The target is a YgiT-type zinc finger domain-containing protein from Clostridia.

Target sequence: MKNDQSICPVCGGTLEEKLIQLDFRYKGRLIVIEGVPAQVCKDCGEQLISARTSKDIDVLLDSDIKPIKQINVPVLPFRHIAQA

Starting minibinder sequence: SIERAIARVEGLFRANADSPAELAAEGRRARRAVARYVAGSRMPRADQRRLMSLFDQFIVDVGLLGDEMKSARRYQRIKGAWDEAVQILEANQ

Computed backbone of the complex, before any changes:
């Protein structure tokens, strides 16, 4: 009877609590945040974060916390190139 | 002024407003202020088009954002659109 947060609001499927990875564009950089608490639908794959989690993300993006690692991200031009 | 309009929206992000409607309303006010600004500016036409498109995307996504449980993908788009819009404005002031 009370709100059961285990039900996906998109498809009615089952939500599982998981830690997910999200990437954000922030001040001209691509920032990856690991370990984000989320509910993920087993049926449709929808990923849901709480209002509290979204606030924590904003705090992290504004912080000067040292990144735990760096990743290489290739940048590709969208061009029609004939390579004969 | 566009600075005040931008500050209002950013203040709502900082407060983590649990009312997406309020964020959408402030986004619409900011869009109107920006539209007036770009009409009188020397901003390149491509930047004007991108900026207005980013505000339109932001407002739509915020309007569809849940109060307590939020789509992570939509939240990513909201933050990205806002960040790019602010960068365009800063580059052209």
């Amino acid at each position: 009877m009370k709100n059961d947060q285990s039900i996906c609001p998109v498809c009615g499927g089952t939500l599982e609590e998981k830690l997910i990875q999200l990437d954000f564009r922030y001040k001209g950089r691509l920032i990856v945040i690991e370990g984000v608490p989320a509910q993920v639908c087993k049926d449709c794959g929808e990923q849901l974060i709480s209002a509290r989690t979204s606030k924590d993300i904003d705090v992290l993006l504004d912080s000067d916390i040292k990144p735990i690692k760096q990743i290489n991200v290739p940048v590709l031009p969208f061009r029609h190139i004939a390579q004969a | 002024s566009i600075e005040r309009a931008i500050a209002r929206v950013e203040g709502l992000f900082r407060a983590n407003a649990d009312s997406p409607a309020e964020l959408a309303a402030e986004g619409r006010r900011a869009r109107r202020a920006v539209a007036r600004y770009v009409a009188g500016s020397r901003m390149p036409r491509a930047d004007q088009r991108r900026l207005m498109s980013l505000f339109d995307q932001f407002i739509v996504d915020v309007g569809l954002l849940g109060d307590e449980m939020k789509s992570a993908r939509r939240y990513q788009r909201i933050k990205g659109a806002w960040d790019e819009a602010v960068q365009i404005l800063e580059a052209n002031q």

All structures and effects of sequence changes described here are inferred from computer predictions, not measured.

## Step 1: K70W

Does K70W make the binder stick better to the target? No, predicted binding stays roughly where it was, so the starting sequence remains the working design.

In the binder's strand, K70 forms a backbone hydrogen bond with target I49 and rests against target A51 and S54. Tryptophan does the same, which suggests that this strand pairing does not need a lysine. Binder F13 also comes to lie against target D58, without evident benefit.

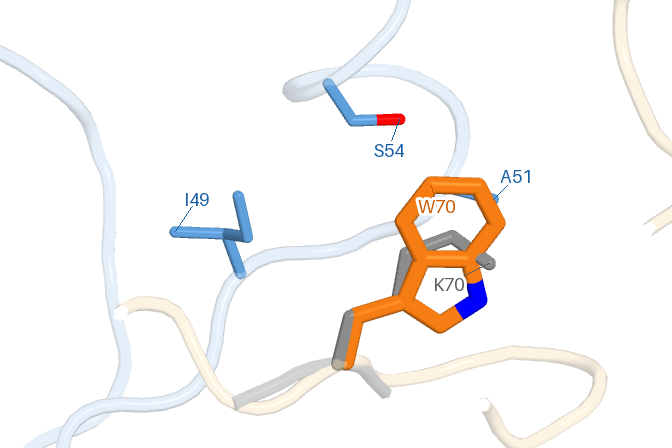
K70W beside target I49, A51 and S54, with the old side chain in gray, the new one in orange and target residues in blue. In every panel, a dashed line is a polar contact in that particular model; the discussion ignores those that don't recur across predictions.

## Step 2: E68W

Is the E68W variant a stronger or weaker binder than the working design? Far weaker, according to the prediction, and it is dropped.

E68, in the binder loop just before the strand, makes a backbone-to-backbone hydrogen bond with target A51. With tryptophan there, the binder cannot be reliably placed. Tryptophan has the same backbone atoms, so the old contact does not explain the loss, though the side chain may influence the loop's shape.

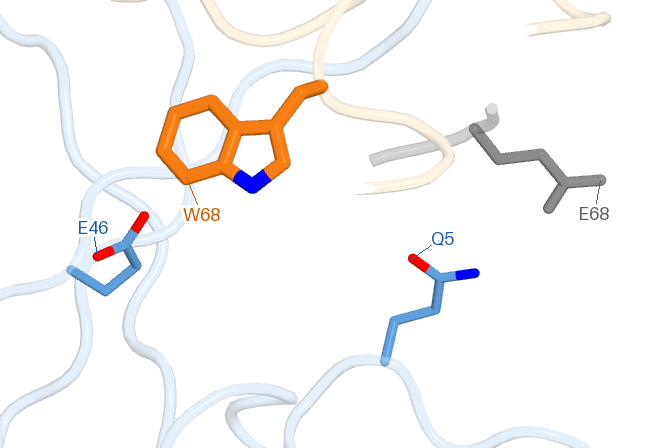
E68W overlaid on the earlier pose, with target Q5 and E46.

## Step 3: D18E, S71E and A72G

After D18E, S71E and A72G, does the binder attach better? No, it is predicted to attach much less well, and the working design stands.

Beforehand, binder loop residue D18 touches target A51, and strand residue S71 hydrogen-bonds to target E46. A72, in the binder's fourth helix, contacts target L22 and pairs its backbone with target Q47. The variant has no dependable pose. Glutamate at 71 might repel target E46, and glycine might loosen the helix, but their effects cannot be separated.

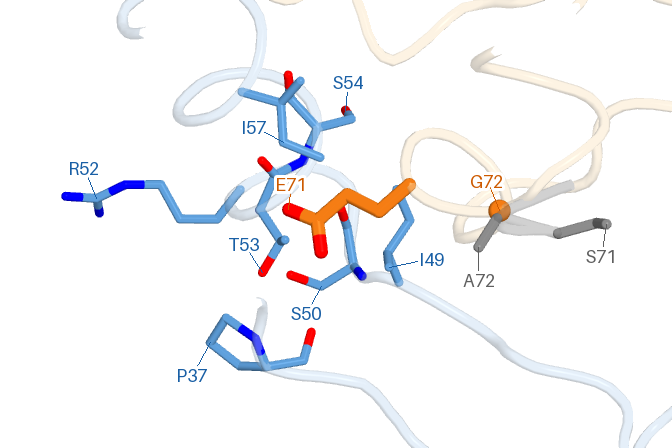
A72G and S71E overlaid on the earlier pose, with target residues including I49, S50, R52 and S54.

## Step 4: Y75H

Following Y75H, how does the binder compare with the working design? Its modelled binding is far worse, so tyrosine stays.

From the fourth helix, binder Y75 lies against target F24, I49 and S54 and hydrogen-bonds to target D58. Histidine keeps these partners, reaches target I57 and adds a hydrogen bond to target S54, while binder D18 gains a salt bridge to target K55. The added contacts do not account for the result. Perhaps the smaller, more polar ring suits this partly hydrophobic patch less well.

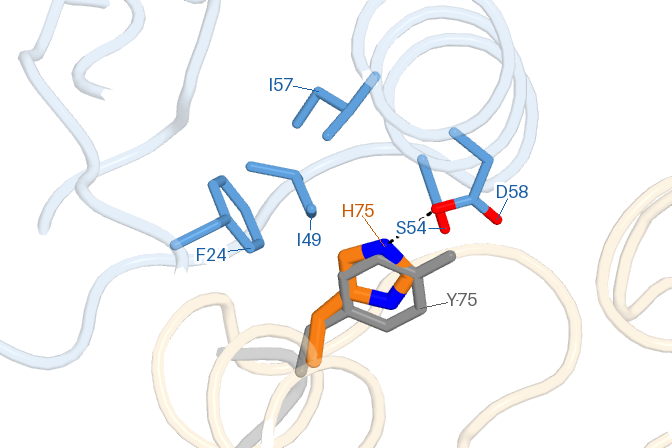
Y75H among target F24, I49, S54, I57 and D58.

## Step 5: E68N, Q76H and D83E

Do E68N, Q76H and D83E reduce affinity? Yes, predicted affinity falls sharply, and none is kept.

Besides the loop at 68, this changes two fourth-helix positions. Binder Q76 sits against target L22 and F24 and hydrogen-bonds to target D23. Binder D83 meets target R25 and Y26 and bonds to the backbone of target K27. No trustworthy pose emerges afterward, and this step cannot apportion the blame.

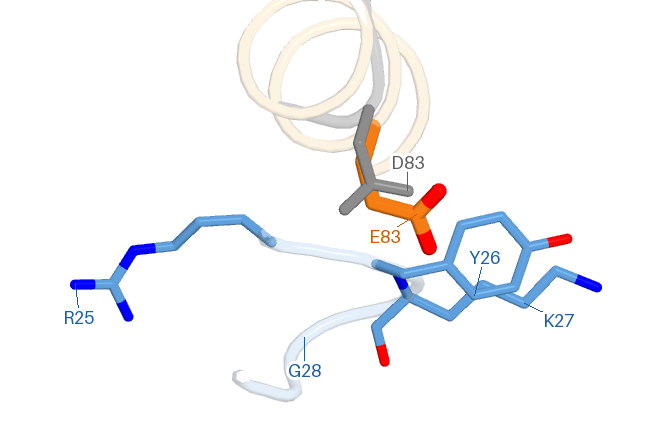
D83E overlaid on the earlier pose, with target R25, Y26, K27 and G28.

## Step 6: D67K, E68I and G80Q

Is the combination of D67K, E68I and G80Q a gain, a loss or neutral for binding? A large predicted loss, and it is set aside.

Binder loop residue D67 only grazes target A51, as helix residue G80 does target R25. The variant's position is too uncertain to read new contacts. Losing binder E68 again is suggestive, although either accompanying replacement could contribute.

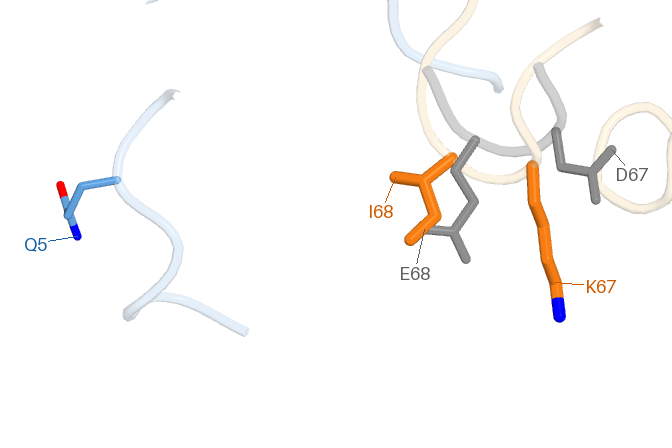
E68I and D67K, shown with target Q5.

## Step 7: Y75T, G80W and Q87Y

Do Y75T, G80W and Q87Y make the binder stick better? No, they make computed binding worse, and the working design is unchanged.

All lie in the binder's fourth helix. Threonine at 75 retains only target I49, giving up target F24, S54 and D58. Tryptophan at 80 spreads over target D23, F24 and R25 and bonds to the D23 backbone, while position 87 loses its faint touch on target G28. Plausibly, the new tryptophan contacts cannot make up for the missing ring at 75.

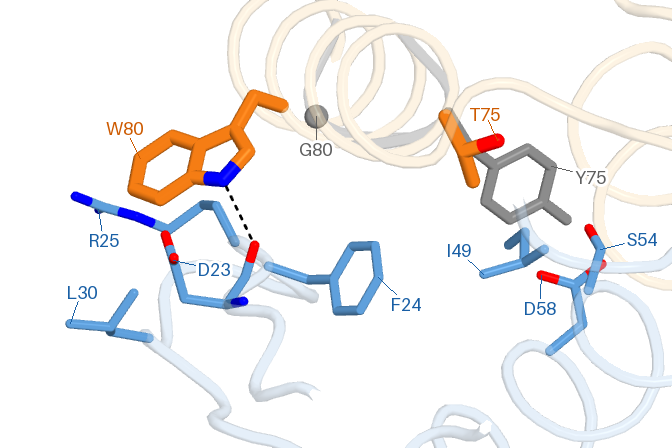
Y75T and G80W, with target residues including D23, F24, R25, I49 and D58.

## Step 8: R14Y

Is the R14Y variant a stronger or weaker binder? Weaker in the prediction, so it is not adopted.

Binder loop residue R14 just brushes target K55. Tyrosine settles against that lysine and hydrogen-bonds to target D58, and binder Y75 now reaches target I57. These contacts look favorable and leave the decline unexplained.

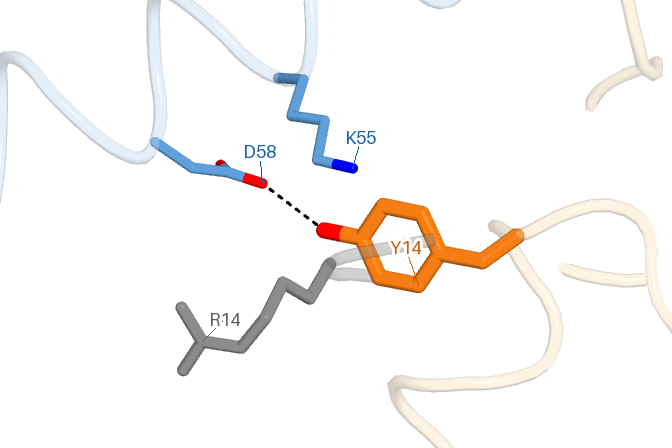
R14Y near target K55 and D58, with the old binder overlaid on the new pose.

## Step 9: E68L

After E68L, does the binder attach better than before? No, it is expected to attach far less well, and glutamate stays.

Leucine loses the backbone hydrogen bond to target A51 and finds no lasting partner. The neighboring strand suffers too: binder M69 parts from target Q39, and binder K70 from target S54. Together with E68W, this suggests that a hydrophobic side chain here disturbs how the loop presents the strand.

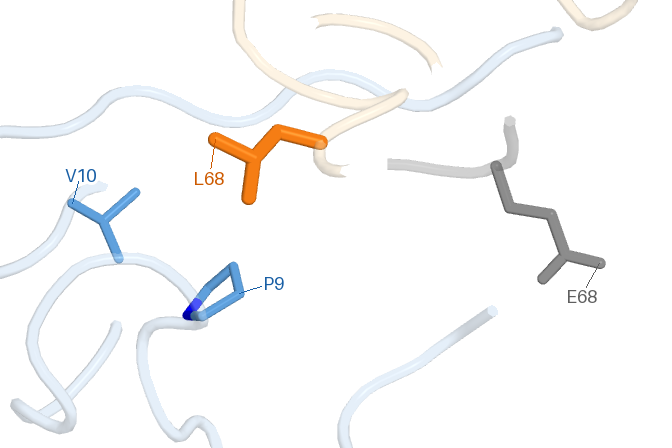
E68L with target P9 and V10, the old binder overlaid on the new pose.

## Step 10: Q76H

Following Q76H alone, how does binding compare with the working design? It is predicted to be far worse, so glutamine remains.

Binder Q76 hydrogen-bonds to both the backbone and side chain of target D23 while leaning on target L22 and F24. With histidine, no reliable complex is found. A rigid ring probably cannot reproduce the reach and geometry of the flexible amide. This replacement could by itself account for the loss in step 5.

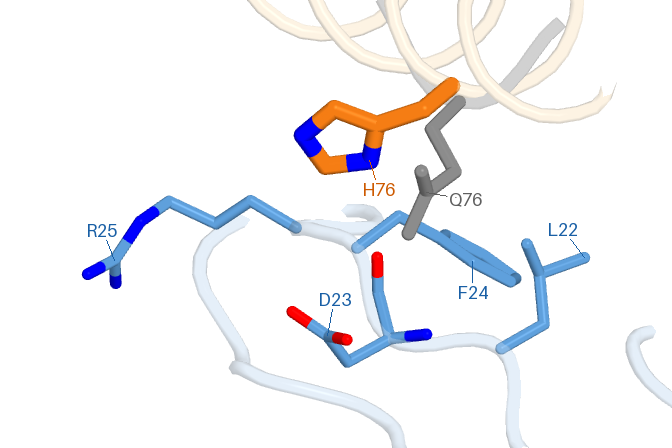
Q76H beside target L22, D23, F24 and R25.

## Step 11: R14Q, N16H and G80V

Do R14Q, N16H and G80V lower affinity? Yes, computed affinity drops steeply, and all are discarded.

In the binder loop, glutamine at 14 merely skims target K55, D58 and D62, and position 16 has no stable contact before or after. Valine at 80 sits more firmly on target R25 than glycine does, and binder Y75 gains target I57. These contacts offer no clear cause for the drop.

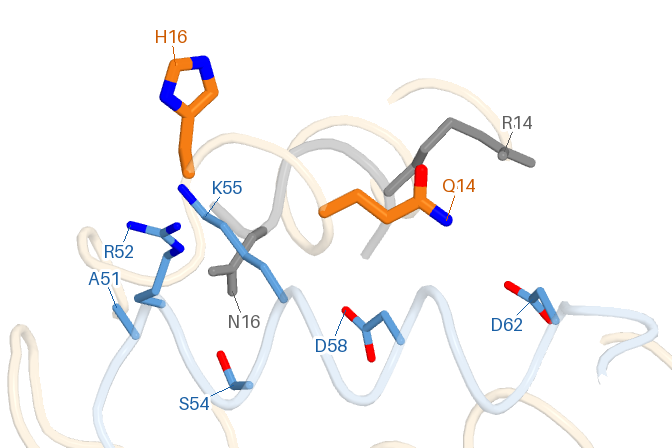
R14Q and N16H, with target residues including K55, D58 and D62.

## Step 12: K70Y

Is K70Y a gain, a loss or neutral for binding? A predicted gain, and this variant becomes the working design.

Tyrosine preserves the strand's backbone bond to target I49 and its contacts with target A51 and S54. The differences appear elsewhere: the backbone of binder L12 bonds to target K55, and binder F13 and K79 press against target D58. Tryptophan also brought in the F13 contact without helping, so neither that contact nor aromaticity seems sufficient. Tyrosine's particular size and shape may seat the surrounding binder better.

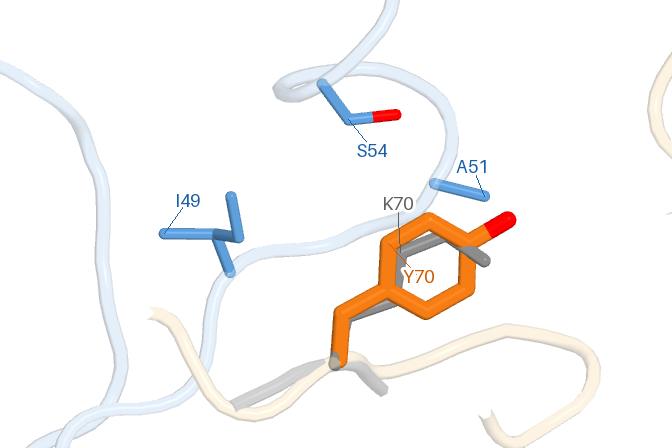
K70Y beside target I49, A51 and S54.

## Step 13: F13W, E68D and M69R

Do F13W, E68D and M69R make the new working design stick better? No, modelled binding worsens, and they are left behind.

Binder loop position 13 trades packing against target D58 for a hydrogen bond to it. Aspartate at 68 keeps the backbone bond to target A51. In the strand, binder M69 lies across target Q39, L48, I49 and S50, whereas arginine rests only on L48 and hydrogen-bonds to target Q39 and the target Q5 backbone. Binder L12 also loses its bond to target K55. Reduced hydrophobic packing is a possible cause, though it is not isolated.

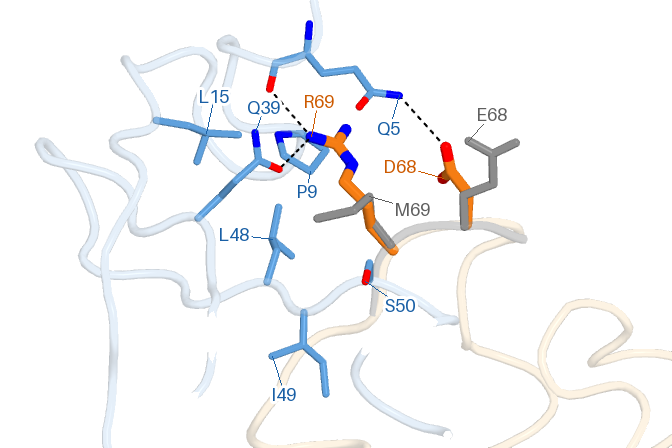
M69R and E68D, with target residues including Q5, Q39, L48, I49 and S50.

## Step 14: A15E, D18Q and D67M

Is the binder stronger or weaker with A15E, D18Q and D67M? Much weaker, by prediction, so the working design holds.

These binder loop positions have at most glancing contacts before or after, 15 and 18 with target K55 and 67 with target A51. Binder Y70 and Y75 gain hydrogen bonds to target S54, but binder L12, F13 and R14 lose contacts with target K55, D58 and D62, respectively. The replacements may act indirectly, by shifting that loop on the target's helix.

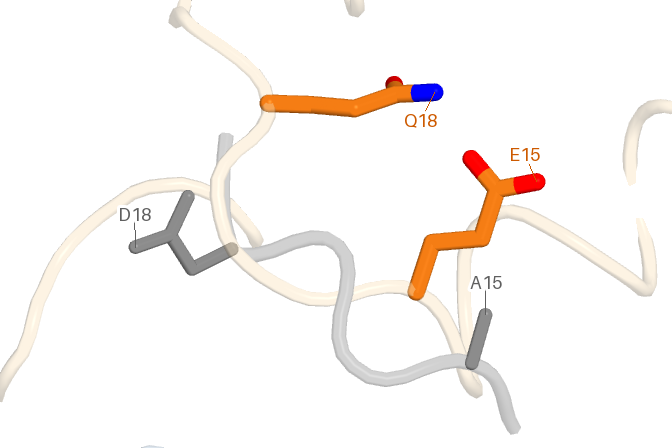
A15E and D18Q, with the old binder overlaid on the new pose and no target residue near enough to draw.

## Step 15: F13R, R14F and A25R

After F13R, R14F and A25R, does the binder attach better? Yes, it is predicted to attach better, and all three join K70Y in the working design.

The salt bridge to target D62 passes from binder position 14 to the new R13, although that arginine also lies near the like-charged target K27. Binder F14 rests on target S54 and K55, with its backbone bonding to target K55 and D58. Binder A15 also gains contacts with those last two residues. Position 25, in the binder's second helix, still makes no lasting contact.

Some interactions go, including binder L12's bond to target K55 and binder A72's contact with target L22. The swap seems to fit the loop better against the target's helix, but no single replacement can take the credit.

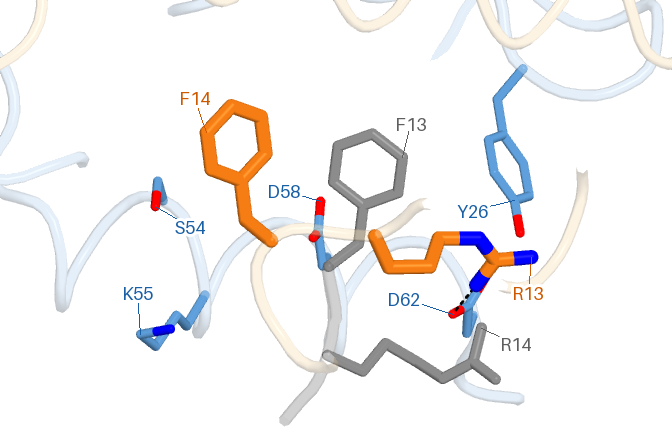
R14F and F13R with target Y26, S54, K55, D58 and D62, the old binder overlaid on the new pose.

## Step 16: S71P

Following S71P, how does the binder compare with the working design? Its computed binding is comparable, and serine is retained.

In the binder's strand, proline gives up serine's hydrogen bond to target E46 and nestles against target L48. Either the hydrogen bond contributes little, or the new nonpolar contact may offset its loss.

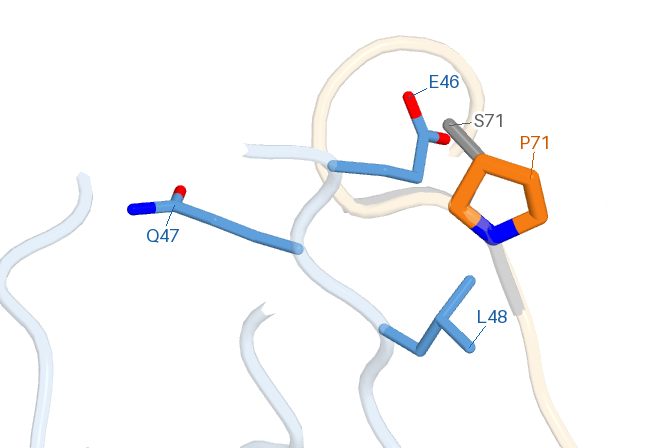
S71P beside target E46, Q47 and L48.

## Step 17: F14H

Does F14H reduce affinity? Yes, predicted affinity decreases greatly, so phenylalanine stays.

Histidine hydrogen-bonds to target D62 but abandons the packing on target S54 and K55 and the backbone bonds to target K55 and D58. Binder A15 and A17 lose their holds on that helix too, although binder A72 regains target L22. Phenylalanine appears to position this version of the loop so that several backbone groups can bond.

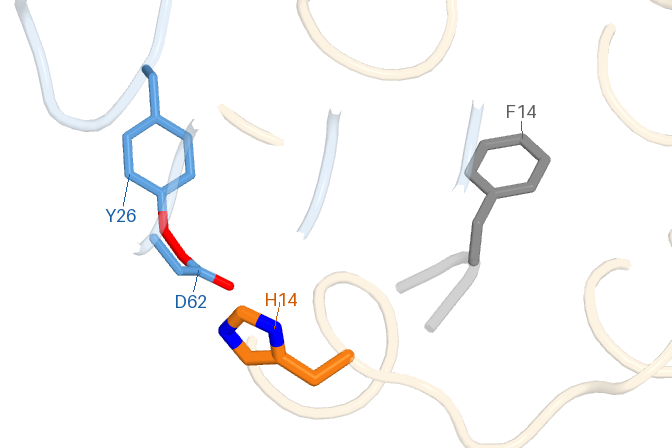
F14H with target Y26 and D62, the old binder overlaid on the new pose.

## Step 18: A35K, R49D and S71P

Do A35K, R49D and S71P amount to a gain, a loss or neither? The predicted effect on binding is neutral, and they are not carried forward.

Binder positions 35 and 49, in the second and third helices, have no persistent target contact before or after. Proline at 71 again exchanges target E46 for target L48. The match with step 16 suggests that these two charge changes matter little.

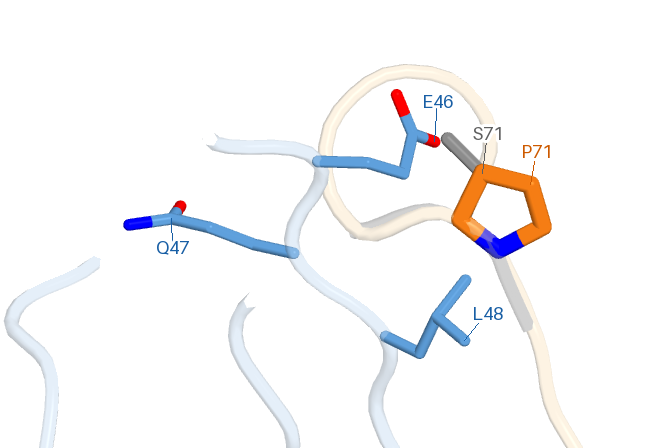
S71P with target E46, Q47 and L48.

## What the target wants

The best design overall is the one from step 15, carrying F13R, R14F, A25R and K70Y. It is predicted to bind far better than the start, with a confidently modelled interface.

Final sequence: SIERAIARVEGLRFANADSPAELAREGRRARRAVARYVAGSRMPRADQRRLMSLFDQFIVDVGLLGDEMYSARRYQRIKGAWDEAVQILEANQ

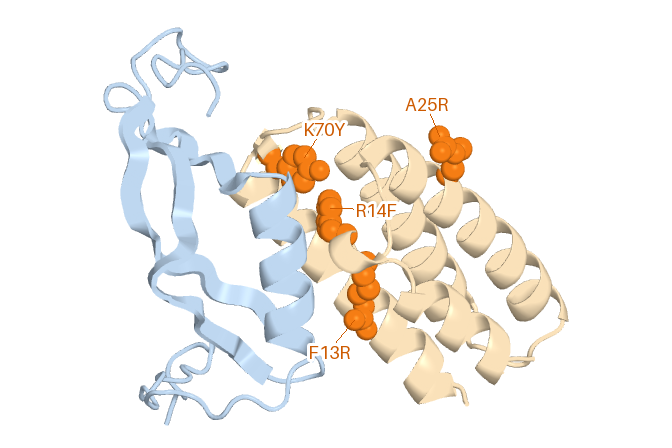
The whole final complex, with the target in pale blue, the binder in pale orange and side chains that differ from the start as orange spheres.

The predictions favor a binder whose residues 68, 70 and 72 pair their backbones with target A51, I49 and Q47. Along this stretch they prefer glutamate at 68 and tyrosine at 70, and accept serine or proline at 71. Methionine at 69 covers target L48 and I49, though it is never changed alone.

In the binder's fourth helix, they favor tyrosine at 75, spanning target F24, I49 and D58, and glutamine at 76, bonding to target D23. Binder K79, W82 and D83 extend the interface, but their individual worth is untested. Against the target's helix, they favor binder F14 on target S54 and K55, accompanied by binder R13 pairing with target D62. The surrounding loop probably matters, since tyrosine at 14 fares worse than arginine in the starting design.

The predictions argue against histidine at binder positions 14, 75 and 76 and bulky hydrophobic residues at 68. They also discourage judging a replacement by its added contacts alone, since several variants gain contacts while losing predicted affinity.